A binder for this site on the cyclophilin-like domain-containing protein from Exiguobacterium faces a mixed surface, where tyrosines lie among acidic side chains. It has to cover aromatic rings while leaving hydroxyls and carboxylates with partners, whether protein or water. The binder is a nanobody. All structures and outcomes here are model predictions, and experiments could give different answers.

Target: MEELNVSIRFETNLTAEALQARLPLTLSMQDLHQNEKYFYFDEPFPTNPERVGSIRAGDVMLYGDDCLVLFYKDVETSYAYTRIGRVEDFATLEPLLGSGTVELTFQK

Starting nanobody: QLQLVESGGGLVQAGGSMRLSCAASGFISNYRIGWHRQAPGKQRELVAKISAFGTYYDDSVKGRFTISRDNTKNTVYLQMNSLKVEDTAVYYCAATSNDYPNDITYWGQGTQVTVSS

Predicted structure:
């Protein structure tokens, strides 16, 4: 099985720190609208949601207190997220994501 | 649209047990169901959660509390054993849809649990 490795340049906040502490993780992420991949954790994270308005491809966000979201398209949104960080070397990752469920390994 | 009604709270001595129930007005199989509590002067905190993928417990209750559900009765339970005074709180049932990014959380009105020494 081909492993898709993801590294995140993290924000400095409690939510980002909580995710960092759990790495490495391999997550089977579902797709929404060919814009983003998402995964529900069974354990909550600290949150500080903001209506961010504009999303850039490569942004990593938390929705609610338990849903990790990796965006791979630029998107305008009215939803609130807590910023986690950005995918490093996103250009290399983007063509490998596909339009369906994908297994991603998040590295320290 | 989904209505939740908690029951089973009351006064109990430390070391005792109590079971809370959360009756839902509709199917709960597609929801993440949690029990939250709010002690006086504190923020509401997640105590336990059950979903299709498993269960979660806060460290403060792990080994003492058990969450379960009966999908045929649309009811979720929280079995609380070895109760401590610090477990005193209003306990709320919450159901959150699995409909990213359109998740909606429905809350019950709460049931008081008081643990006396």
């Amino acid at each position: 099985m081909e492993e898709l490795n993801v590294s995140i340049r993290f924000e400095t906040n409690l939510t980002a720190e909580a995710l960092q502490a759990r790495l490495p993780l391999t997550l089977s992420m579902q797709d929404l609208h060919q814009n983003e991949k998402y995964f529900y954790f069974d354990e909550p994270f600290p949150t500080n949601p903001e209506r961010v308005g504009s999303i850039r491809a490569g942004d990593v966000m938390l929705y609610g207190d338990d849903c990790l979201v990796l965006f791979y398209k630029d998107v305008e949104t009215s939803y609130a997220y807590t910023r986690i960080g950005r995918v490093e070397d996103f250009a290399t990752l983007e063509p490998l994501l596909g339009s369906g469920t994908v297994e991603l390994t998040f590295q320290k | 649209q989904l209505q939740l009604v908690e029951s089973g709270g009351g006064l109990v001595q430390a070391g005792g047990s109590m079971r809370l129930s959360c009756a839902a007005s509709g199917f709960i199989s597609n929801y993440r169901i949690g029990w939250h509590r709010q002690a006086p002067g504190k923020q509401r905190e997640l105590v336990a959660k059950i979903s299709a993928f498993g269960t979660y417990y806060d460290d403060s209750v792990k080994g003492r509390f058990t969450i379960s559900r009966d999908n045929t009765k649309n009811t979720v339970y929280l079995q609380m054993n070895s109760l401590k005074v610090e477990d005193t709180a209003v306990y709320y049932c919450a159901a959150t849809s699995n409909d990213y990014p359109n998740d909606i959380t429905y809350w019950g009105q709460g049931t008081q649990v008081t643990v006396s020494s």

Numbering runs sequentially along each chain and follows no antibody scheme. Residues belong to the nanobody unless assigned to the target, and CDR1, CDR2 and CDR3 are its variable loops. Each mutant is made from and compared with the incumbent, the best design so far, which is initially the starting nanobody.

D99->V, in CDR3, ranks far lower. The aspartate only grazes target Y40, yet with valine the model cannot place the nanobody reliably. So light a contact does not explain the loss; a beta-branched residue may disturb the loop's shape.

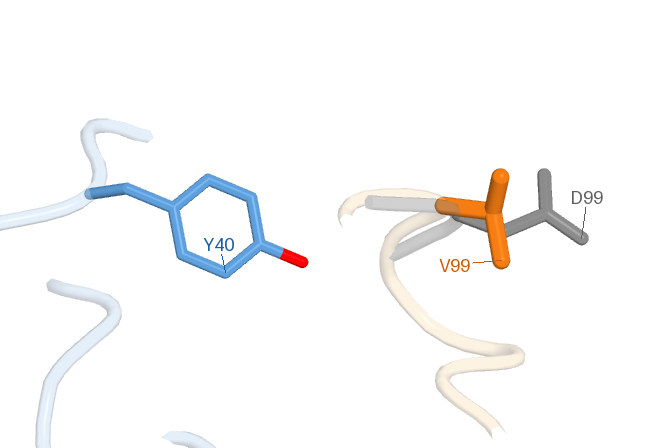
D99->V beside target Y40, with the old side chain gray, the new one orange and the target blue. These views use one predicted model apiece and draw its polar contacts as dashes; some don't hold up in repeat predictions, and the text doesn't count them.

P101->Y, also in CDR3, sharply reduces predicted binding. Proline rests against target L32 and Y79 while its backbone hydrogen-bonds to target Y63. The mutant has no dependable placement, perhaps because tyrosine adds bulk and frees a backbone that proline's ring restrains.

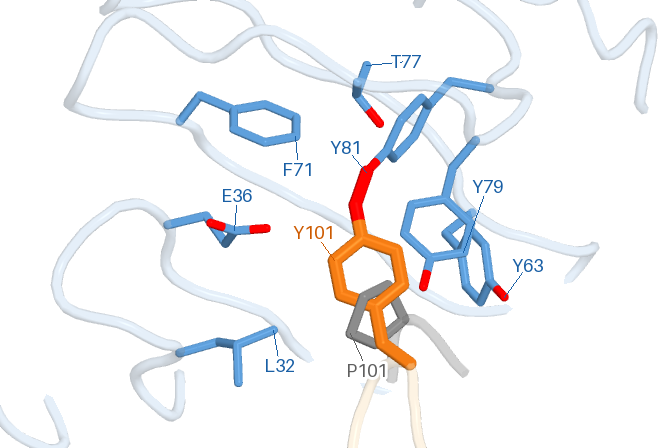
P101->Y among target L32, Y63, Y79 and their neighbours.

P101->M is much less likely to bind, by the model. Methionine is hydrophobic and flexible, so it might in principle adapt to target L32 and Y79, but no convincing complex forms. Greasiness alone seems unable to replace proline.

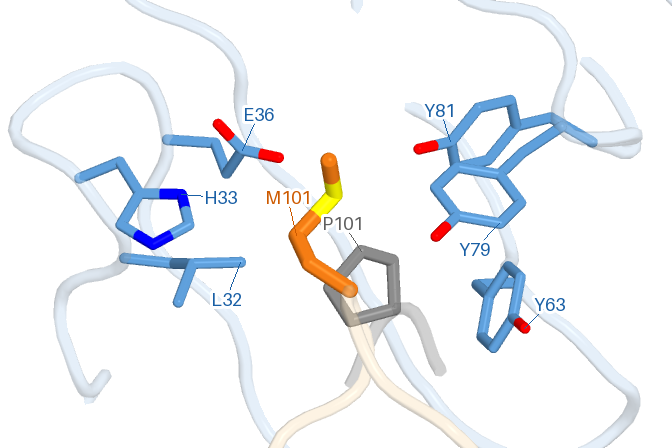
P101->M with target L32, Y63 and Y79.

With R32->Y, in CDR1, the modelled interface deteriorates badly. Arginine lies against target Y40 and forms a salt bridge with target D66. Tyrosine offers a packing surface but no positive charge, a plausible reason why the binding geometry becomes uncertain.

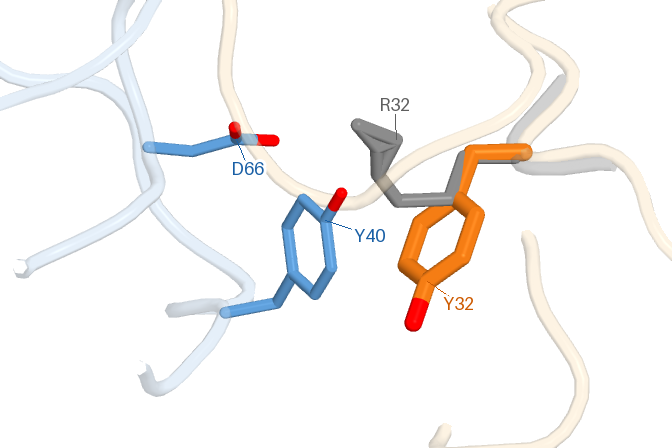
R32->Y laid onto the incumbent's pose, near target Y40 and D66.

D99->I makes the modelled interaction far weaker. The faint contact with target Y40 gives way to an unresolved complex. Isoleucine, like valine, is hydrophobic and beta-branched, so these mutants cannot separate the cost of those traits from that of losing the charge.

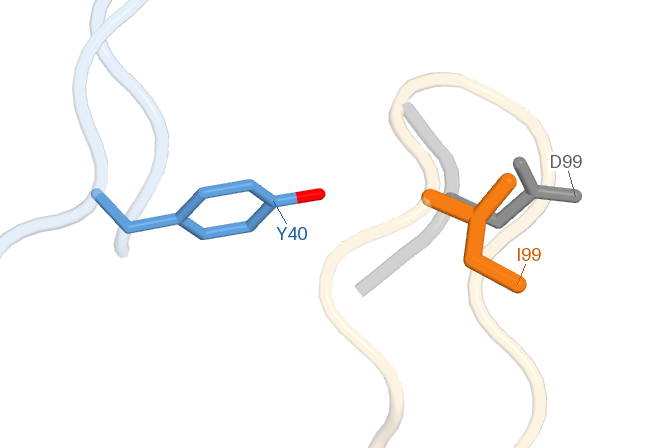
D99->I next to target Y40.

Y56->D, in CDR2, ranks far below the incumbent. The tyrosine covers E43 and P44 in a target loop, whereas the mutant's position is unclear. Aspartate removes the ring and would bring negative charge near target E43, and either could hurt.

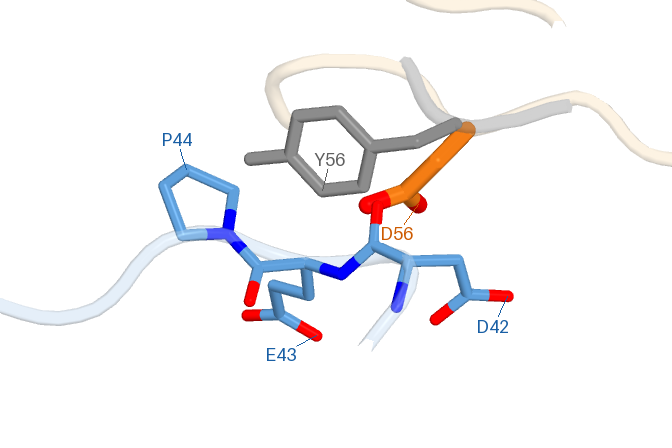
Y56->D superimposed on the incumbent's pose, with target D42, E43 and P44.

D103->P, in CDR3, greatly reduces predicted binding. Aspartate touches target Y40 and Y63, hydrogen-bonding to the former and making a backbone hydrogen bond with the latter. Proline has neither a carboxylate nor a backbone NH and may bend the loop, which could explain why no trustworthy arrangement emerges.

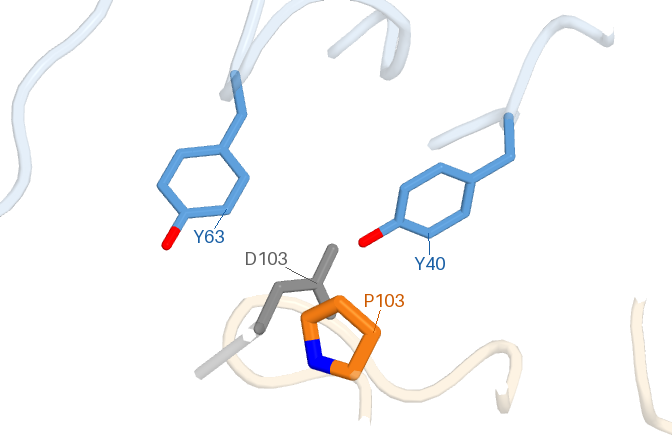
D103->P with target Y40 and Y63.

Y100->I, in CDR3, leaves the nanobody far less likely to bind, by the model. Tyrosine nestles among target L32, E36, Y38, Y40, Y63, C67, V69 and Y81, with hydrogen bonds to target E36 and Y81. Isoleucine is shorter and has no hydroxyl, so it presumably cannot fill or satisfy this pocket, and the mutant is not reliably placed.

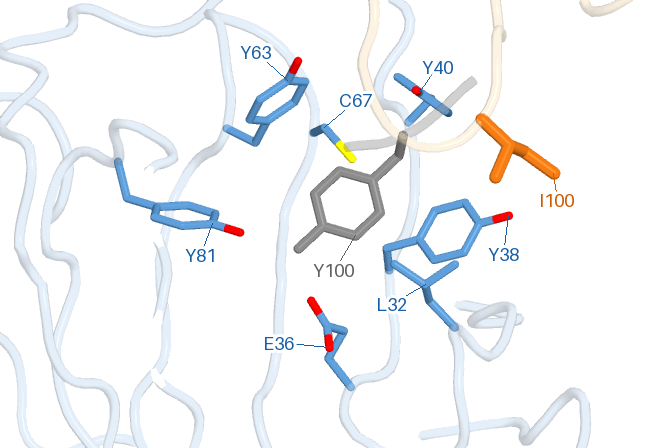
Y100->I on the incumbent's pose, amid target residues including E36, Y38, Y63 and Y81.

Y56->R weakens the modelled interaction, though less severely than aspartate does. A positive charge might seem suited to target E43, but the tyrosine's contact with target E43 and P44 gives way to no clear arrangement. With both charges losing, the ring's packing is probably what counts.

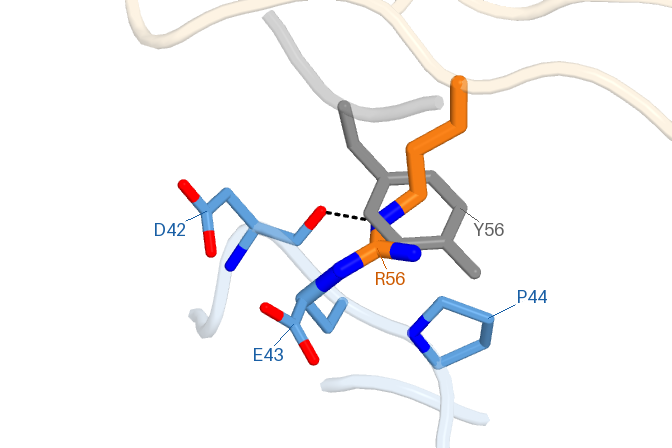
Y56->R near target D42, E43 and P44.

P101->D causes a steep deterioration of the modelled interface. Its contacts cannot be assigned, but a carboxylate in proline's place beside target L32 would probably be costly to strip of water. It also shares with tyrosine and methionine the loss of backbone restraint.

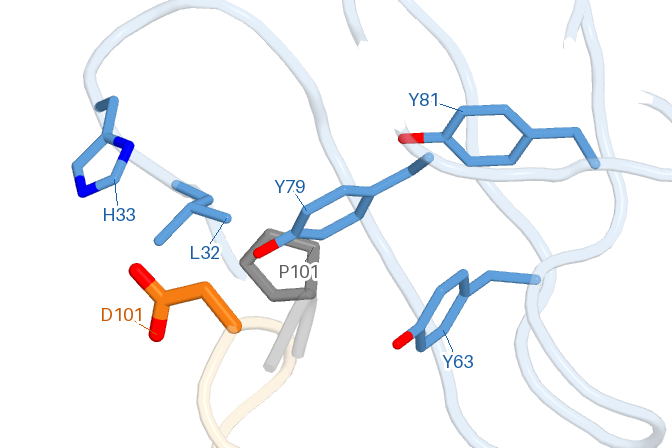
P101->D alongside target L32, Y63 and Y79.

S51->G, in CDR2, improves predicted binding and becomes the incumbent. Serine has no persistent target contact, and glycine merely brushes target D42. Nearby, however, A52 and G54 gain backbone hydrogen bonds to that aspartate. R32 also settles against target D66, while D103 loses its backbone hydrogen bond to target Y63. Glycine's small size and conformational freedom may let CDR2 approach the target loop more closely.

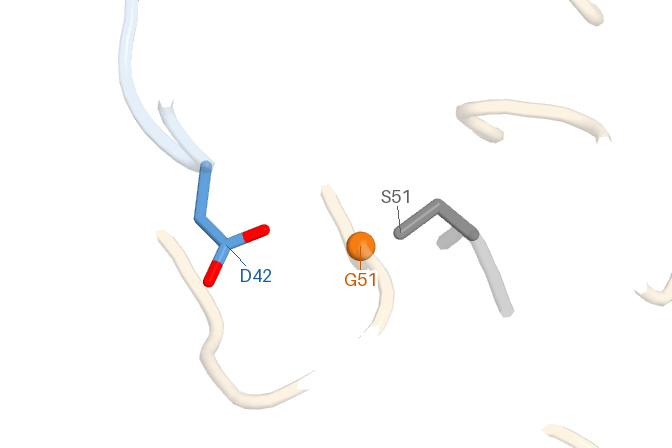
S51->G beside target D42.

Y100->I, now in the presence of G51, again ranks far lower. Without the ring and its hydrogen bonds to target E36 and Y81, the model finds no settled complex. The added CDR2 contacts apparently cannot compensate.

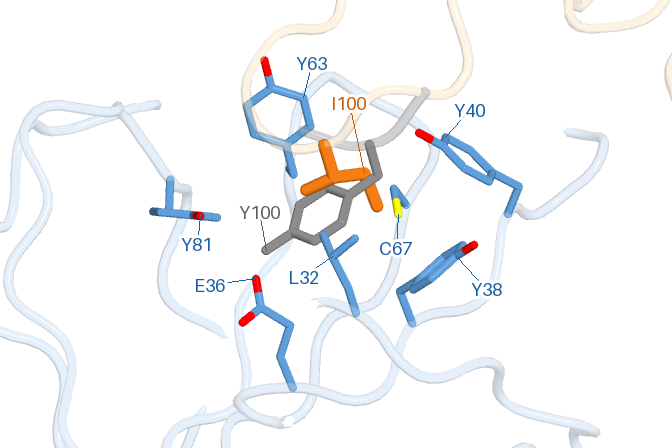
Y100->I in the G51 background, with target E36, Y38, Y63 and Y81.

With A52->N, in CDR2, the modelled interaction gets stronger, and the substitution joins G51 in the incumbent. Asparagine keeps alanine's backbone hydrogen bond to target D42, while Y100 loses its packing against target Y81. These contacts do not account for the gain, though asparagine may suit the local turn.

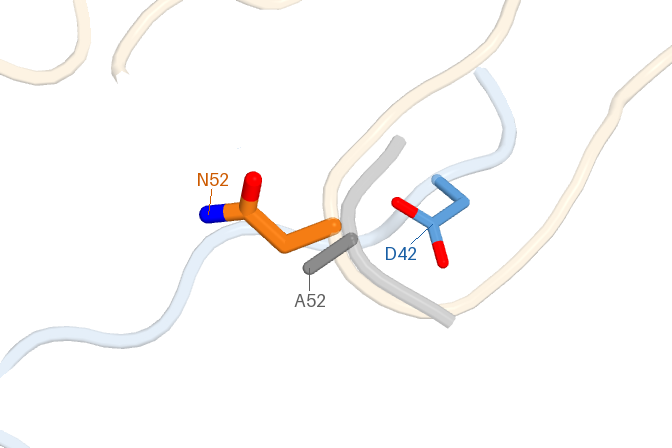
A52->N next to target D42.

P101->W reduces predicted binding severely. In this incumbent, proline fits against target L32, Y63 and Y79. Tryptophan yields no credible placement, consistent with a position that needs a compact, constrained residue.

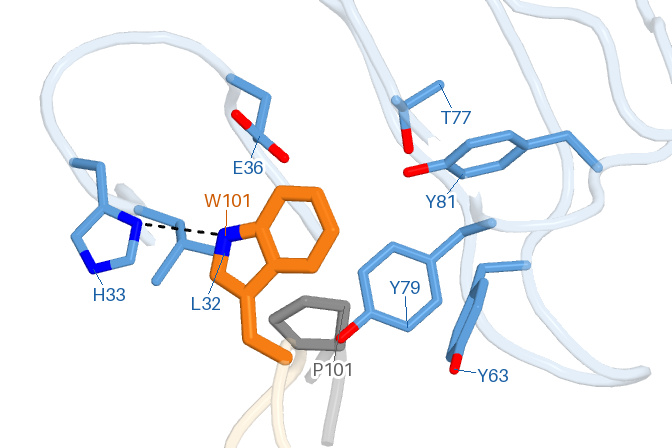
P101->W among target L32, Y63, Y79 and surrounding residues.

R32->I is far less likely to bind, by the model. Arginine leans on target Y40 and D66 and pairs with the latter's charge. Isoleucine has neither that reach nor a charge, which may be why the complex becomes ill defined.

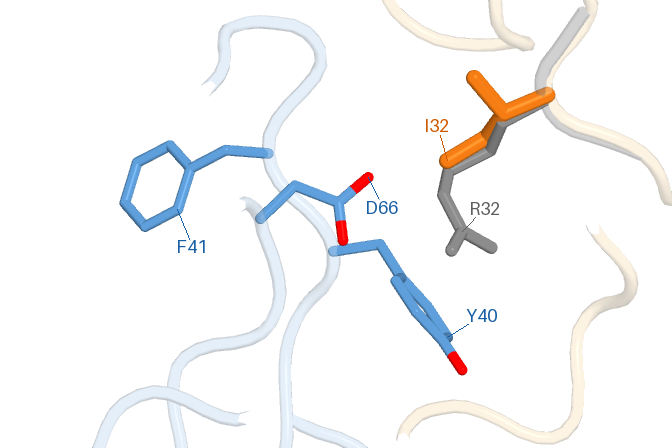
R32->I overlaid on the incumbent's pose, with target Y40, F41 and D66.

R32->S ranks much lower. Here the model does place the nanobody, and serine makes no lasting contact with the target. Y100 regains packing with target Y81, and D103 with target Y63, without rescuing the result. Aromatic, aliphatic and small polar replacements all lose, pointing to a need for arginine's length and charge.

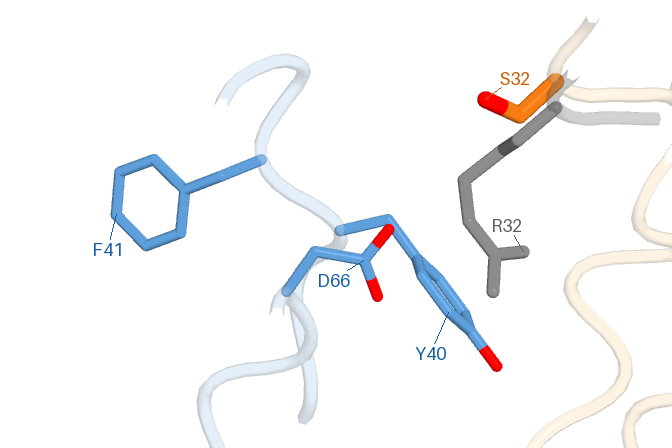
R32->S near target Y40, F41 and D66.

When D103->P is made alongside G51 and N52, the modelled interface again deteriorates greatly. Aspartate's hydrogen bond and packing with target Y40 give way to an uncertain complex. The incumbent already lacks the backbone bond from D103 to target Y63, so losing that bond cannot be the whole explanation.

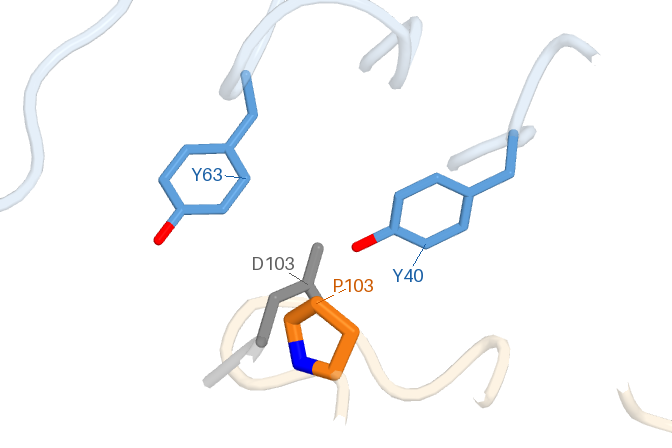
D103->P in the G51/N52 background, with target Y40 and Y63.

S97->T, in CDR3, ranks higher and is carried forward. Both serine and threonine only skim target Y40. Elsewhere, Y100 gains packing with target Y81 and D103 with target Y63, while R32 loses packing with target D66, keeping its salt bridge, and P101 loses packing with target Y63. The extra methyl group may act indirectly by adjusting the loop.

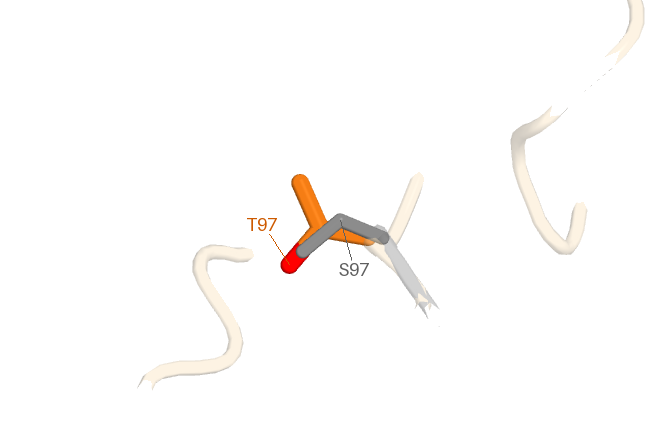
S97->T, with no target residue near enough to be drawn.

K49->Y, in CDR2, makes the modelled interaction much weaker. Lysine lies along target D42, hydrogen-bonds to its backbone and forms a salt bridge with target D66. The mutant cannot be positioned with confidence, and a bulky neutral ring is probably a poor match for this acidic patch.

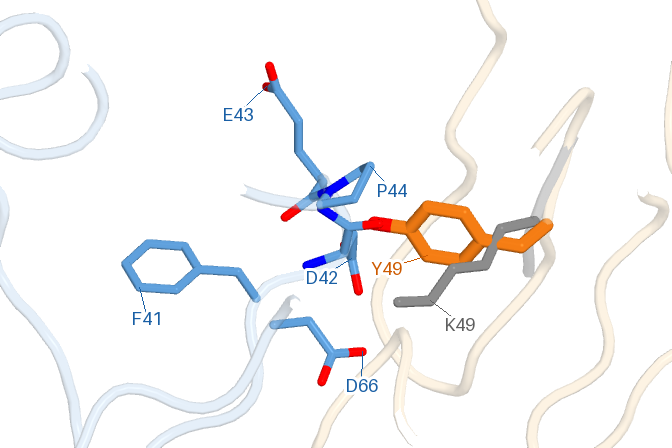
K49->Y laid onto the incumbent's pose, with target D42, E43 and D66.

The best design overall is S51->G/A52->N/S97->T, which ranks far above the start and has a confidently predicted interface.

Its sequence: QLQLVESGGGLVQAGGSMRLSCAASGFISNYRIGWHRQAPGKQRELVAKIGNFGTYYDDSVKGRFTISRDNTKNTVYLQMNSLKVEDTAVYYCAATTNDYPNDITYWGQGTQVTVSS

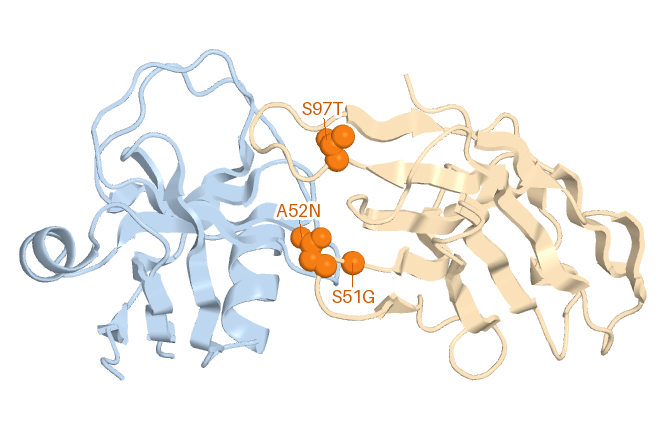
The final complex, with the target pale blue, the nanobody pale orange and the side chains that differ from the start as orange spheres.

The predictions favor a binder that engages the target's tyrosine-rich surface through CDR3. That means tyrosine at 100, filling the pocket and bonding to target E36 and Y81, compact proline at 101, and aspartate at 103 to bond with target Y40. N102 adds a hydrogen bond to target Y79, although no mutant tests it. For the acidic patch, they favor long, positive side chains at 32 and 49, both paired with target D66, and an aromatic ring at 56 over target E43 and P44.

Around these anchors, the model prefers glycine at 51 and asparagine at 52, with CDR2 making backbone hydrogen bonds to target D42, and threonine at 97. It disfavors removing either positive charge, replacing the ring at 56 with a charged side chain or that at 100 with isoleucine, exchanging proline 101, introducing proline at 103, and placing branched hydrophobic residues at 99.